# Tuning a minibinder against a bacterial acetyltransferase

The target is a bacterial acetyltransferase of the GNAT family: MLGEATRKMGCLVRPAMEHLDVYCAALSMGWSPDNLRPDAAQEELAEITKCPRTFLSRLEDLQGQGPPVILPDGSSVPRLPSLKRWIWANGFCGSIALRWQSDTDDLPPTCLGHVGYAVVPWRRREGLANAALKEMLPIAREVGLQRVDLAVDPDNTASIGVIKAAGGRYVKTFITPEQIGGHTDALYRIDL

The starting design is a 64-residue minibinder: MTREQREAKARARRLSAELVQAGREGNDEARVRELELELARLKKRMVELWGAQEAQRILWKFFD

A model of the two together, with the target as the first chain:
Amino acid sequence: MLGEATRKMGCLVRPAMEHLDVYCAALSMGWSPDNLRPDAAQEELAEITKCPRTFLSRLEDLQGQGPPVILPDGSSVPRLPSLKRWIWANGFCGSIALRWQSDTDDLPPTCLGHVGYAVVPWRRREGLANAALKEMLPIAREVGLQRVDLAVDPDNTASIGVIKAAGGRYVKTFITPEQIGGHTDALYRIDL
Amino acid sequence: MTREQREAKARARRLSAELVQAGREGNDEARVRELELELARLKKRMVELWGAQEAQRILWKFFD
Repeated sequence: MLGEATRKMGCLVRPAMEHLDVYCAALSMGWSPDNLRPDAAQEELAEITKCPRTFLSRLEDLQGQGPPVILPDGSSVPRLPSLKRWIWANGFCGSIALRWQSDTDDLPPTCLGHVGYAVVPWRRREGLANAALKEMLPIAREVGLQRVDLAVDPDNTASIGVIKAAGGRYVKTFITPEQIGGHTDALYRIDL
Repeated sequence: MTREQREAKARARRLSAELVQAGREGNDEARVRELELELARLKKRMVELWGAQEAQRILWKFFD
């Protein structure tokens, strides 16, 4: 039985109307919800301005029924089942997303990993990414995953540390598809 | 740099430092929210003074 005091046990919240003003402030200051695309911030601001409830309703898409995802090269791919949570600890701290395919741990080539996160610059080095990733793992189990893959820049030692602290192991280094920039990434895996 | 530009930059520097400190303290969510909103409004003013690209560059230096 849970009361109001226990609603703050973890750092993840389901995005809601009450969160939008500070979320929009972060976007306006230039934080991007998409690590690959700085322009995503302005696109989301426009979506929120048009209809905030429609924007929020798209952040949990368990059947993958949302509009196609636009890749950095401008091409589009079908949207996967996905959900997003906001990291909330004395204000908005960042975003974490989970995406998957039904009945498999595999992902299409244009989706680099099951989990991605981004913490706002003014809340770095507080352990928030670690807490958020650990809190997402039970959710990943609930949607049917037996593992979680994360792609990360091999020079991003902070994120690699977060992944390892959550039980992640190095799998491989690879070149991302041209549609997402052809960059070198490292794949890490957490067994659930 | 004009007087308005100097004043906006100085204010952004102060607000950025206050936001970092308030987030670290972890006990005043209303203060963090107020500082974030004020800084976002100030960035809109900075865009008027410098344009979007330069305003962004100036603001992000305060978080490096």

The site combines a target helix, carrying Asp21, Val22, Ala25, Ser28 and Met29, with the strand residue Trp88 and loops around Gly30, Asn90 and Trp122. The binder meets it with three helices. All structures and binding outcomes described here come from computation, not from measurement.

Each variant is made from the best design so far, called the template, and compared with it. Mutations are always in the binder, and target residues are identified as such.

## 1. A22S and E29L

Problem: Ala22 in helix 1 makes a backbone hydrogen bond to target Asn90. Glu29 in helix 2 does too, while also hydrogen bonding to target Trp88 and touching target Gly91. How do A22S and E29L fare?

Solution: The pair is predicted to impair binding severely, and no reliable bound structure emerges. Leucine has no side-chain group to hydrogen bond with target Trp88, a plausible cause, though Ser22 may contribute.

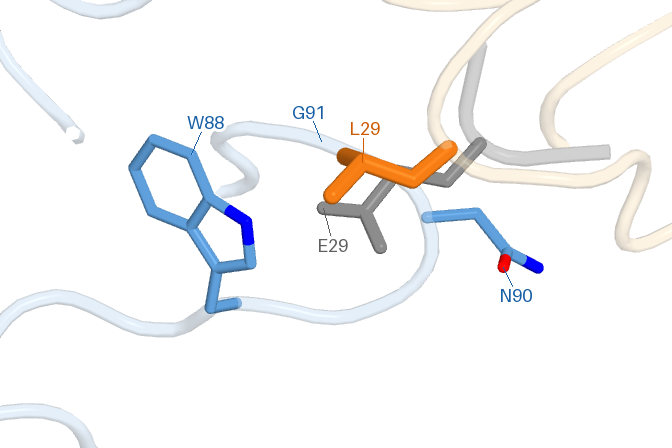
E29L beside target Trp88, Asn90 and Gly91, with the old side chain gray, the new one orange and target residues blue. Each close-up shows one of several predicted models, with close polar atoms joined by dashes; the text follows the consensus of the predictions, so the two can differ.

## 2. V20A and L39F

Problem: Val20 rests against target Trp122, and Leu39 against target Met29. What happens when V20A shrinks the first and L39F enlarges the second?

Solution: This variant is computed to be highly unfavorable and cannot be placed on the target with confidence. Alanine may cover too little of the tryptophan ring, or phenylalanine may crowd the methionine.

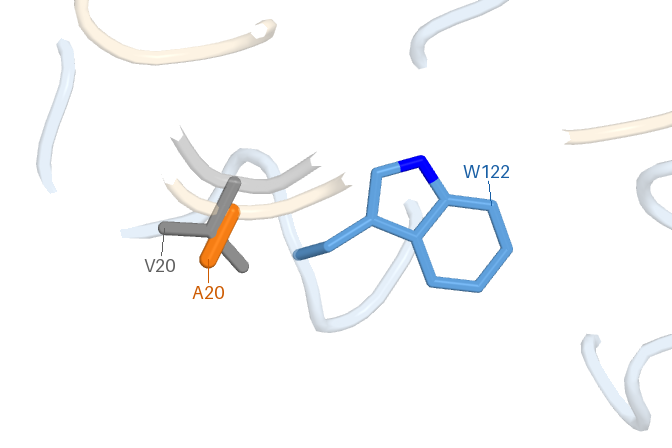
V20A beside target Trp122.

## 3. E29I and L37E

Problem: Glu29 hydrogen bonds to target Trp88 and Asn90, while Leu37 lies against target Asp21. What follows when E29I removes one negative charge and L37E adds another?

Solution: The mutations are predicted to be very harmful, leaving the binding mode uncertain. Isoleucine cannot reproduce the glutamate's polar interactions, and Glu37 could be repelled by target Asp21. Either might account for the loss.

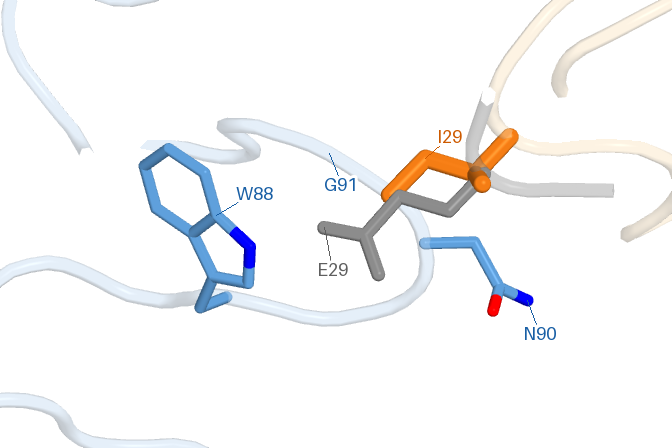
E29I with target Trp88, Asn90 and Gly91.

## 4. G23S

Problem: Gly23 in helix 1 forms a backbone hydrogen bond to target Arg123. What does adding a small polar side chain with G23S do?

Solution: G23S is predicted to improve binding, and this variant becomes the template. Ser23 leans against target Arg123 in place of the hydrogen bond, while binder Glu36 loses its packing against target Met29 and Trp122. These contacts do not clearly explain the gain, although serine may steady the helix better than flexible glycine.

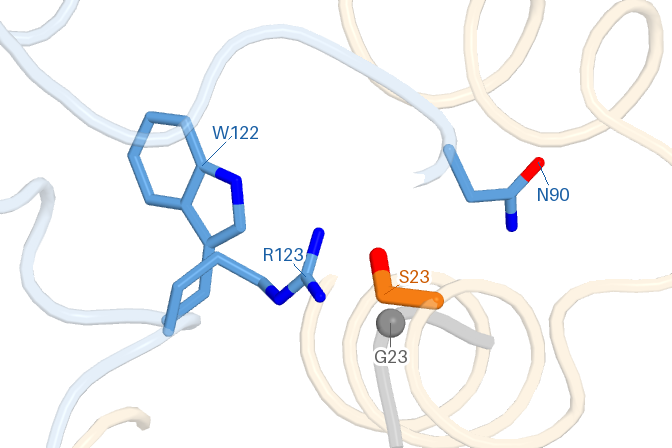
G23S among target Asn90, Trp122 and Arg123.

## 5. R24Q and Q56P

Problem: Arg24 grazes target Glu126, and Gln56 in helix 3 hydrogen bonds to the backbone of target Met29. How does the design respond to R24Q and Q56P?

Solution: Together they are predicted to impair binding greatly, with no trustworthy complex to inspect. Proline lacks the backbone NH that a helix relies on, so it may distort helix 3. Removing a positive charge near target Glu126 could add to the cost.

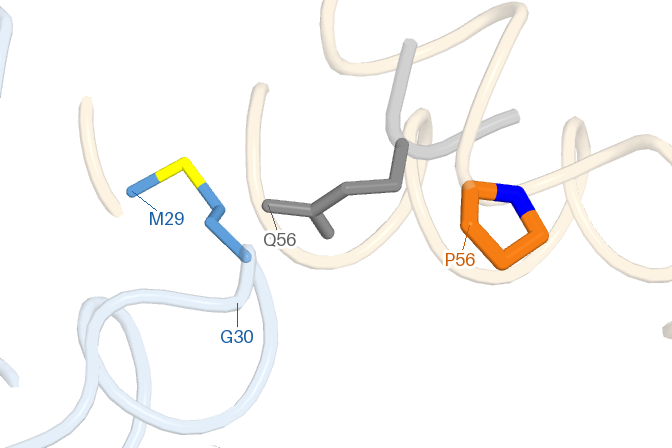
Q56P near target Met29 and Gly30, with the variant superimposed on the template's pose.

## 6. D28E and K44Y

Problem: Asp28, in the loop before helix 2, has only slight contact with target Asn90. Lys44 has no consistent partner on the target. What do D28E and K44Y bring?

Solution: The combination is computed to be unfavorable and is not kept. Glu28 and Ser23 gain backbone hydrogen bonds to target Asn90, and Tyr44 both touches and hydrogen bonds to target Ser28. The added contacts leave the decline unexplained.

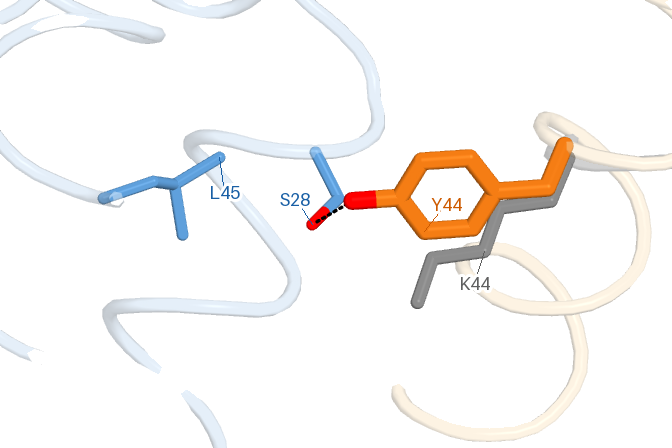
K44Y with target Ser28 and Leu45.

## 7. R24Y and W60F

Problem: Arg24 brushes target Glu126, while Trp60 in helix 3 spreads across target Met29, Gly30, Trp31 and Pro121. What is the effect of R24Y with W60F?

Solution: This pair is predicted to be very harmful, and the binder's placement becomes uncertain. Phenylalanine may be too small to span the surface that tryptophan covers, but its effect cannot be separated from that of Tyr24.

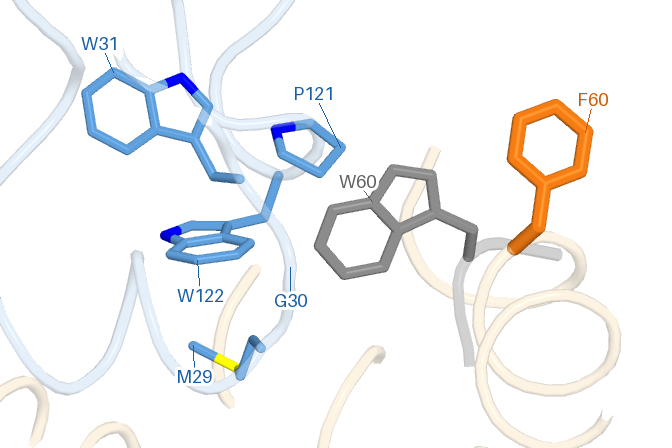
W60F near target Met29, Gly30, Trp31, Pro121 and Trp122, with the variant overlaid on the template's pose.

## 8. V32I and K44L

Problem: In helix 2, Val32 only just reaches target Asn90, and Lys44 makes no lasting target contact. How do the more hydrophobic V32I and K44L perform?

Solution: They are computed to be strongly unfavorable. Ile32 presses against target Asn90, while Leu44 finds no steady partner. Binder Glu29 loses its backbone hydrogen bond to that asparagine, and binder Gly26 gains one. The extra bulk at position 32 may shift the fit around the target loop, though this hardly explains so large a drop.

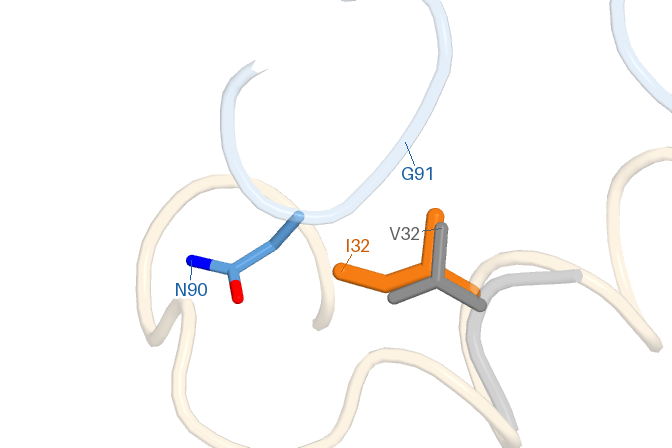
V32I next to target Asn90 and Gly91.

## 9. L19W and Q56W

Problem: Leu19 sits against target Trp122, and Gln56 hydrogen bonds to the backbone of target Met29. What comes of placing tryptophan at both, with L19W and Q56W?

Solution: The two mutations are predicted to impair binding sharply, and no dependable bound arrangement results. One or both rings may be too large for the space between the proteins.

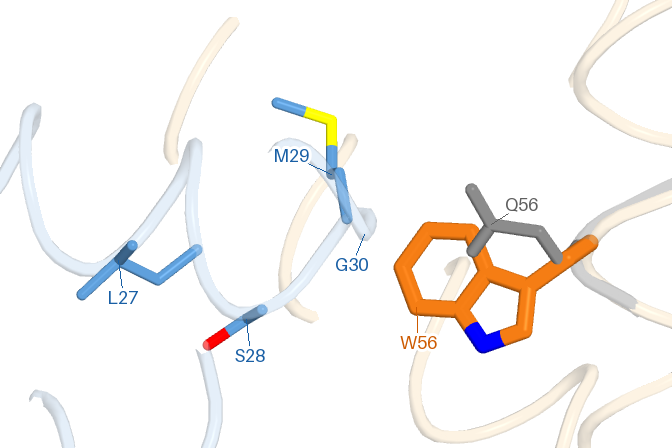
Q56W beside target Leu27, Ser28, Met29 and Gly30, with the variant placed in the template's pose.

## 10. G26H and K43H

Problem: Gly26 in the binder's loop lightly touches target Asn90. Lys43 in helix 2 hydrogen bonds to the backbone of target Ser28 and Met29. What comes of placing histidine at both, with G26H and K43H?

Solution: The pair is predicted to improve binding greatly and is carried forward as the new template. His26 rests on target Asn90, while His43 keeps the bond to target Ser28 and lies against target Met29. Elsewhere, Ser23 gains a backbone hydrogen bond to target Asn90, Glu36 bonds to the backbone of target Phe92, and Leu37 reaches target Val22. Gln56 loses its bond to target Met29.

Histidine offers a flat packing surface along with hydrogen bonding, which may suit these partly polar patches. This variant alone cannot show which mutation matters more.

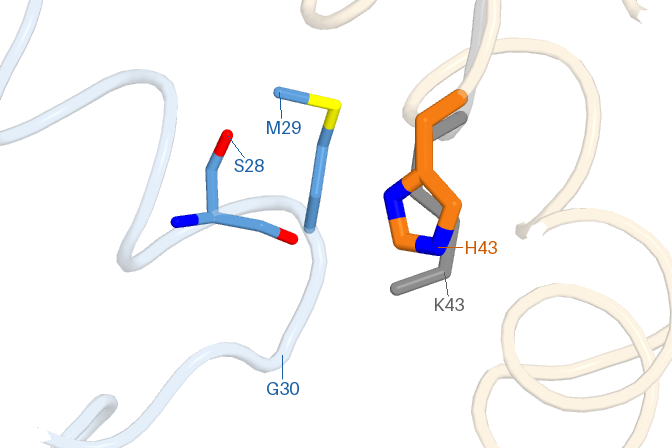
K43H with target Ser28, Met29 and Gly30.

## 11. R24I and E36Q

Problem: Arg24 now lies against target Glu126. Glu36 touches target Val22 and hydrogen bonds to the backbone of target Phe92. What happens when R24I and E36Q remove both charges?

Solution: The change is predicted to be harmful. Ile24 has no stable target contact, and Gln36 sits among target Val22, Ala25 and Trp122 without the bond to target Phe92. Losing the attraction between Arg24 and target Glu126 is one possible cause, and losing the carboxylate at position 36 is another.

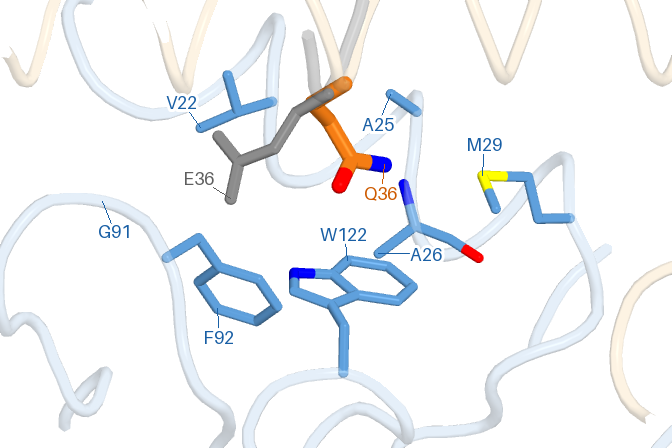
E36Q among target Val22, Ala25, Met29, Phe92 and Trp122.

## 12. H26G

Problem: His26 rests on target Asn90. What happens when H26G restores the original glycine while His43 stays?

Solution: The reversal is predicted to be harmless, with binding about the same, and the template keeps His26. Gly26 makes only glancing contact with target Asn90. The hydrogen bonds from Ser23 to target Asn90 and from Glu36 to target Phe92 disappear, so they seem to contribute little. By inference, K43H supplies most of the gain in variant 10.

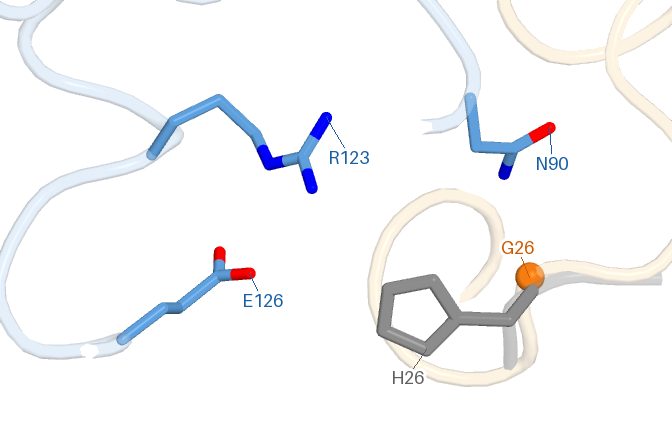
H26G with target Asn90, Arg123 and Glu126.

## 13. E29R and R33Y

Problem: Glu29 touches and hydrogen bonds to target Trp88 and Asn90. One helical turn along, Arg33 forms a salt bridge with target Asp21 and contacts target Val22. How do E29R and R33Y affect the design?

Solution: The variant is computed to be highly unfavorable, and its position on the target is unresolved. Tyrosine cannot keep the salt bridge, and arginine replaces a hydrogen bond acceptor with a longer donor, so two polar anchors may be lost at once.

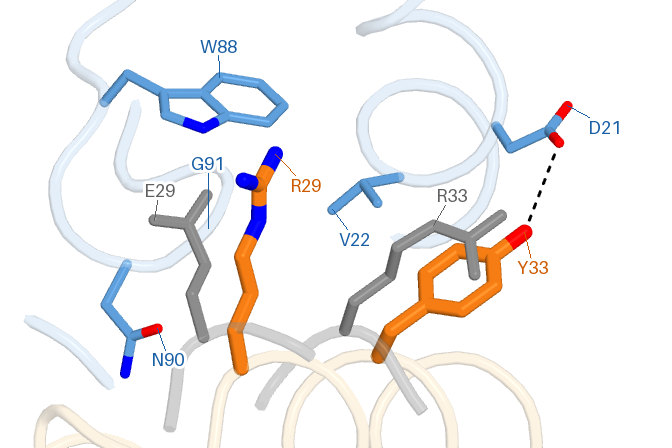
E29R and R33Y with target Asp21, Val22, Trp88, Asn90 and Gly91.

## 14. F63E

Problem: Phe63, near the end of helix 3, lies against target Pro121 and Trp122. What does F63E do on its own?

Solution: This single mutation is predicted to impair binding severely. Glu63 makes no sustained target contact. Binder Trp60 gains contact with target Trp122 but leaves target Gly30 and Trp31, and Glu36 loses its bond to target Phe92. The proline and tryptophan rings probably need a nonpolar partner, and Phe63 may also help keep Trp60 seated.

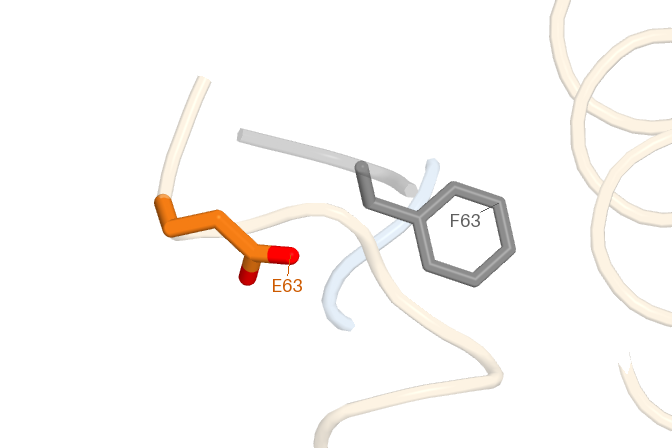
F63E, with the template binder superimposed on the variant's pose.

## 15. S23G and H43F

Problem: Ser23 touches target Arg123 and makes a backbone hydrogen bond to target Asn90. His43 bonds to the backbone of target Ser28 and contacts target Met29. Where do S23G and H43F lead?

Solution: They are predicted to be helpful, and both enter the template. Gly23 makes backbone hydrogen bonds to target Asn90 and Arg123. Phe43 gives up the hydrogen bond and lies across target Ser28 and Met29. Glu36 switches its hydrogen bond from target Phe92 to target Trp122, and Val32 loses its packing against target Asn90.

Aromatic rings pair well with methionine, and serine is preferred to glycine in variant 4, which makes Phe43 a plausible source of the gain. However, the surroundings have changed, and neither mutation is tested alone here.

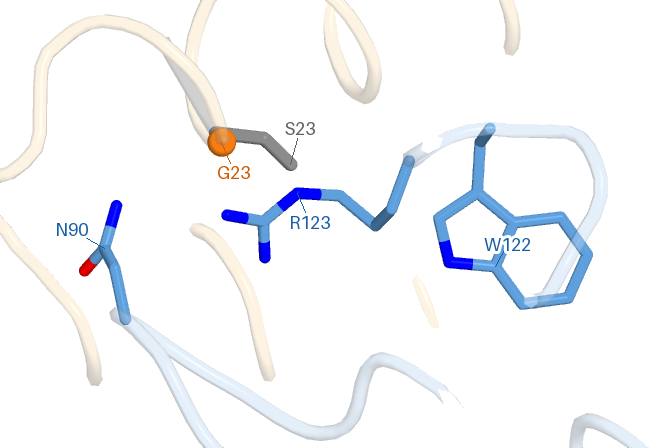
S23G among target Asn90, Trp122 and Arg123.

## 16. R24Y and E29R

Problem: Arg24 contacts target Glu126, while Glu29 hydrogen bonds to target Trp88 and Asn90 and touches target Gly91. How do R24Y and E29R behave together in this template?

Solution: The result is computed to be strongly unfavorable. Tyr24 still meets target Glu126, but Arg29 merely leans on target Asn90, with neither hydrogen bond. Binder Ala22 and Gly23 also lose their backbone bonds to that asparagine, although His26 gains one and Val32 regains contact.

Every variant that replaces Glu29 fares much worse, suggesting that it organizes this polar patch. Each also carries a second mutation, so the evidence is indirect.

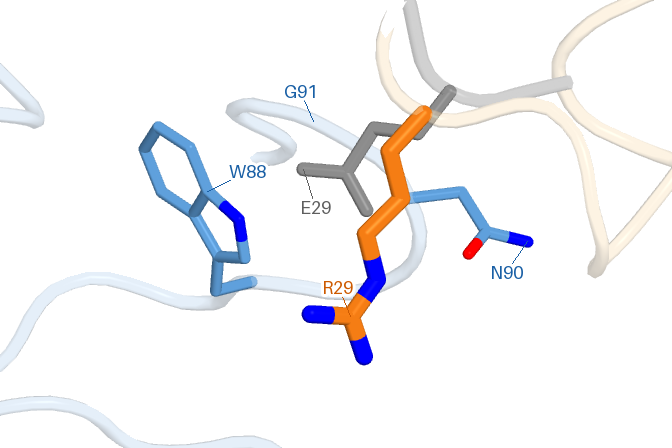
E29R beside target Trp88, Asn90 and Gly91.

## 17. A40V and Q56I

Problem: Ala40 in helix 2 sits against target Ala25 and Met29, and Gln56 touches target Gly30. What do the branched side chains of A40V and Q56I change?

Solution: They are predicted to be very harmful, and the template stands. Both new residues keep the same partners, and Glu29 gains packing against target Trp88. However, His26 loses contact with target Ala89 and Asn90, as does Leu37 with target Asp21. Valine may wedge the facing helices apart, and both new side chains branch close to the backbone, which tends to suit helices poorly.

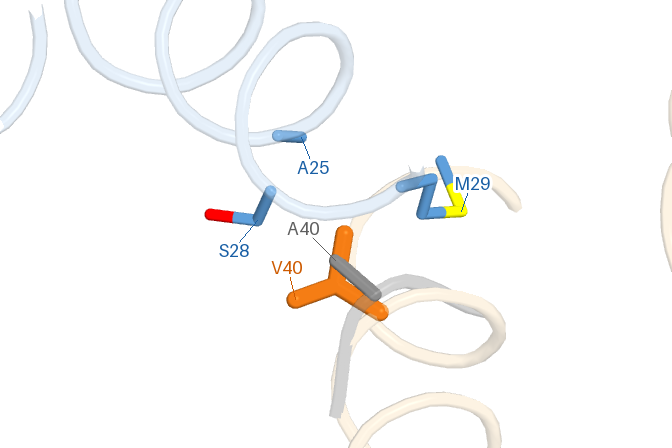
A40V facing target Ala25, Ser28 and Met29.

## The final design and what the target wants

The best design overall is variant 15: MTREQREAKARARRLSAELVQAGREHNDEARVRELELELARLFKRMVELWGAQEAQRILWKFFD

It differs from the start by G26H and K43F, since position 23 has returned to glycine. It is predicted to bind far better than the starting design, and its interface is modelled with confidence.

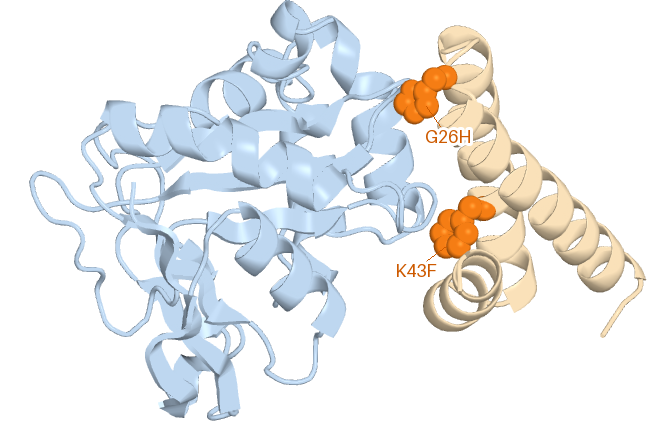
The final complex, with the target pale blue, the binder pale orange and the side chains that differ from the start as orange spheres.

The predictions favor a ring at binder position 43, histidine or phenylalanine, against target Ser28 and Met29. They also favor nonpolar cover for target Pro121 and Trp122. Phe63 has the most direct support there, while the case for Trp60, Leu19 and Val20 rests on their contacts and on paired mutations.

On the polar side, the predictions favor Glu29 facing target Trp88 and Asn90, Arg33 opposite target Asp21, and Arg24 near target Glu126, along with Glu36, all inferred from paired mutations. Position 23 works with small residues, and position 26 accepts glycine or histidine.

The predictions argue against an acidic residue at position 63 and, less directly, against one at position 37 beside target Asp21. They also appear to disfavor hydrophobic or positive residues at position 29, proline within helix 3, and extra bulk at positions 19, 32, 39, 40 and 56.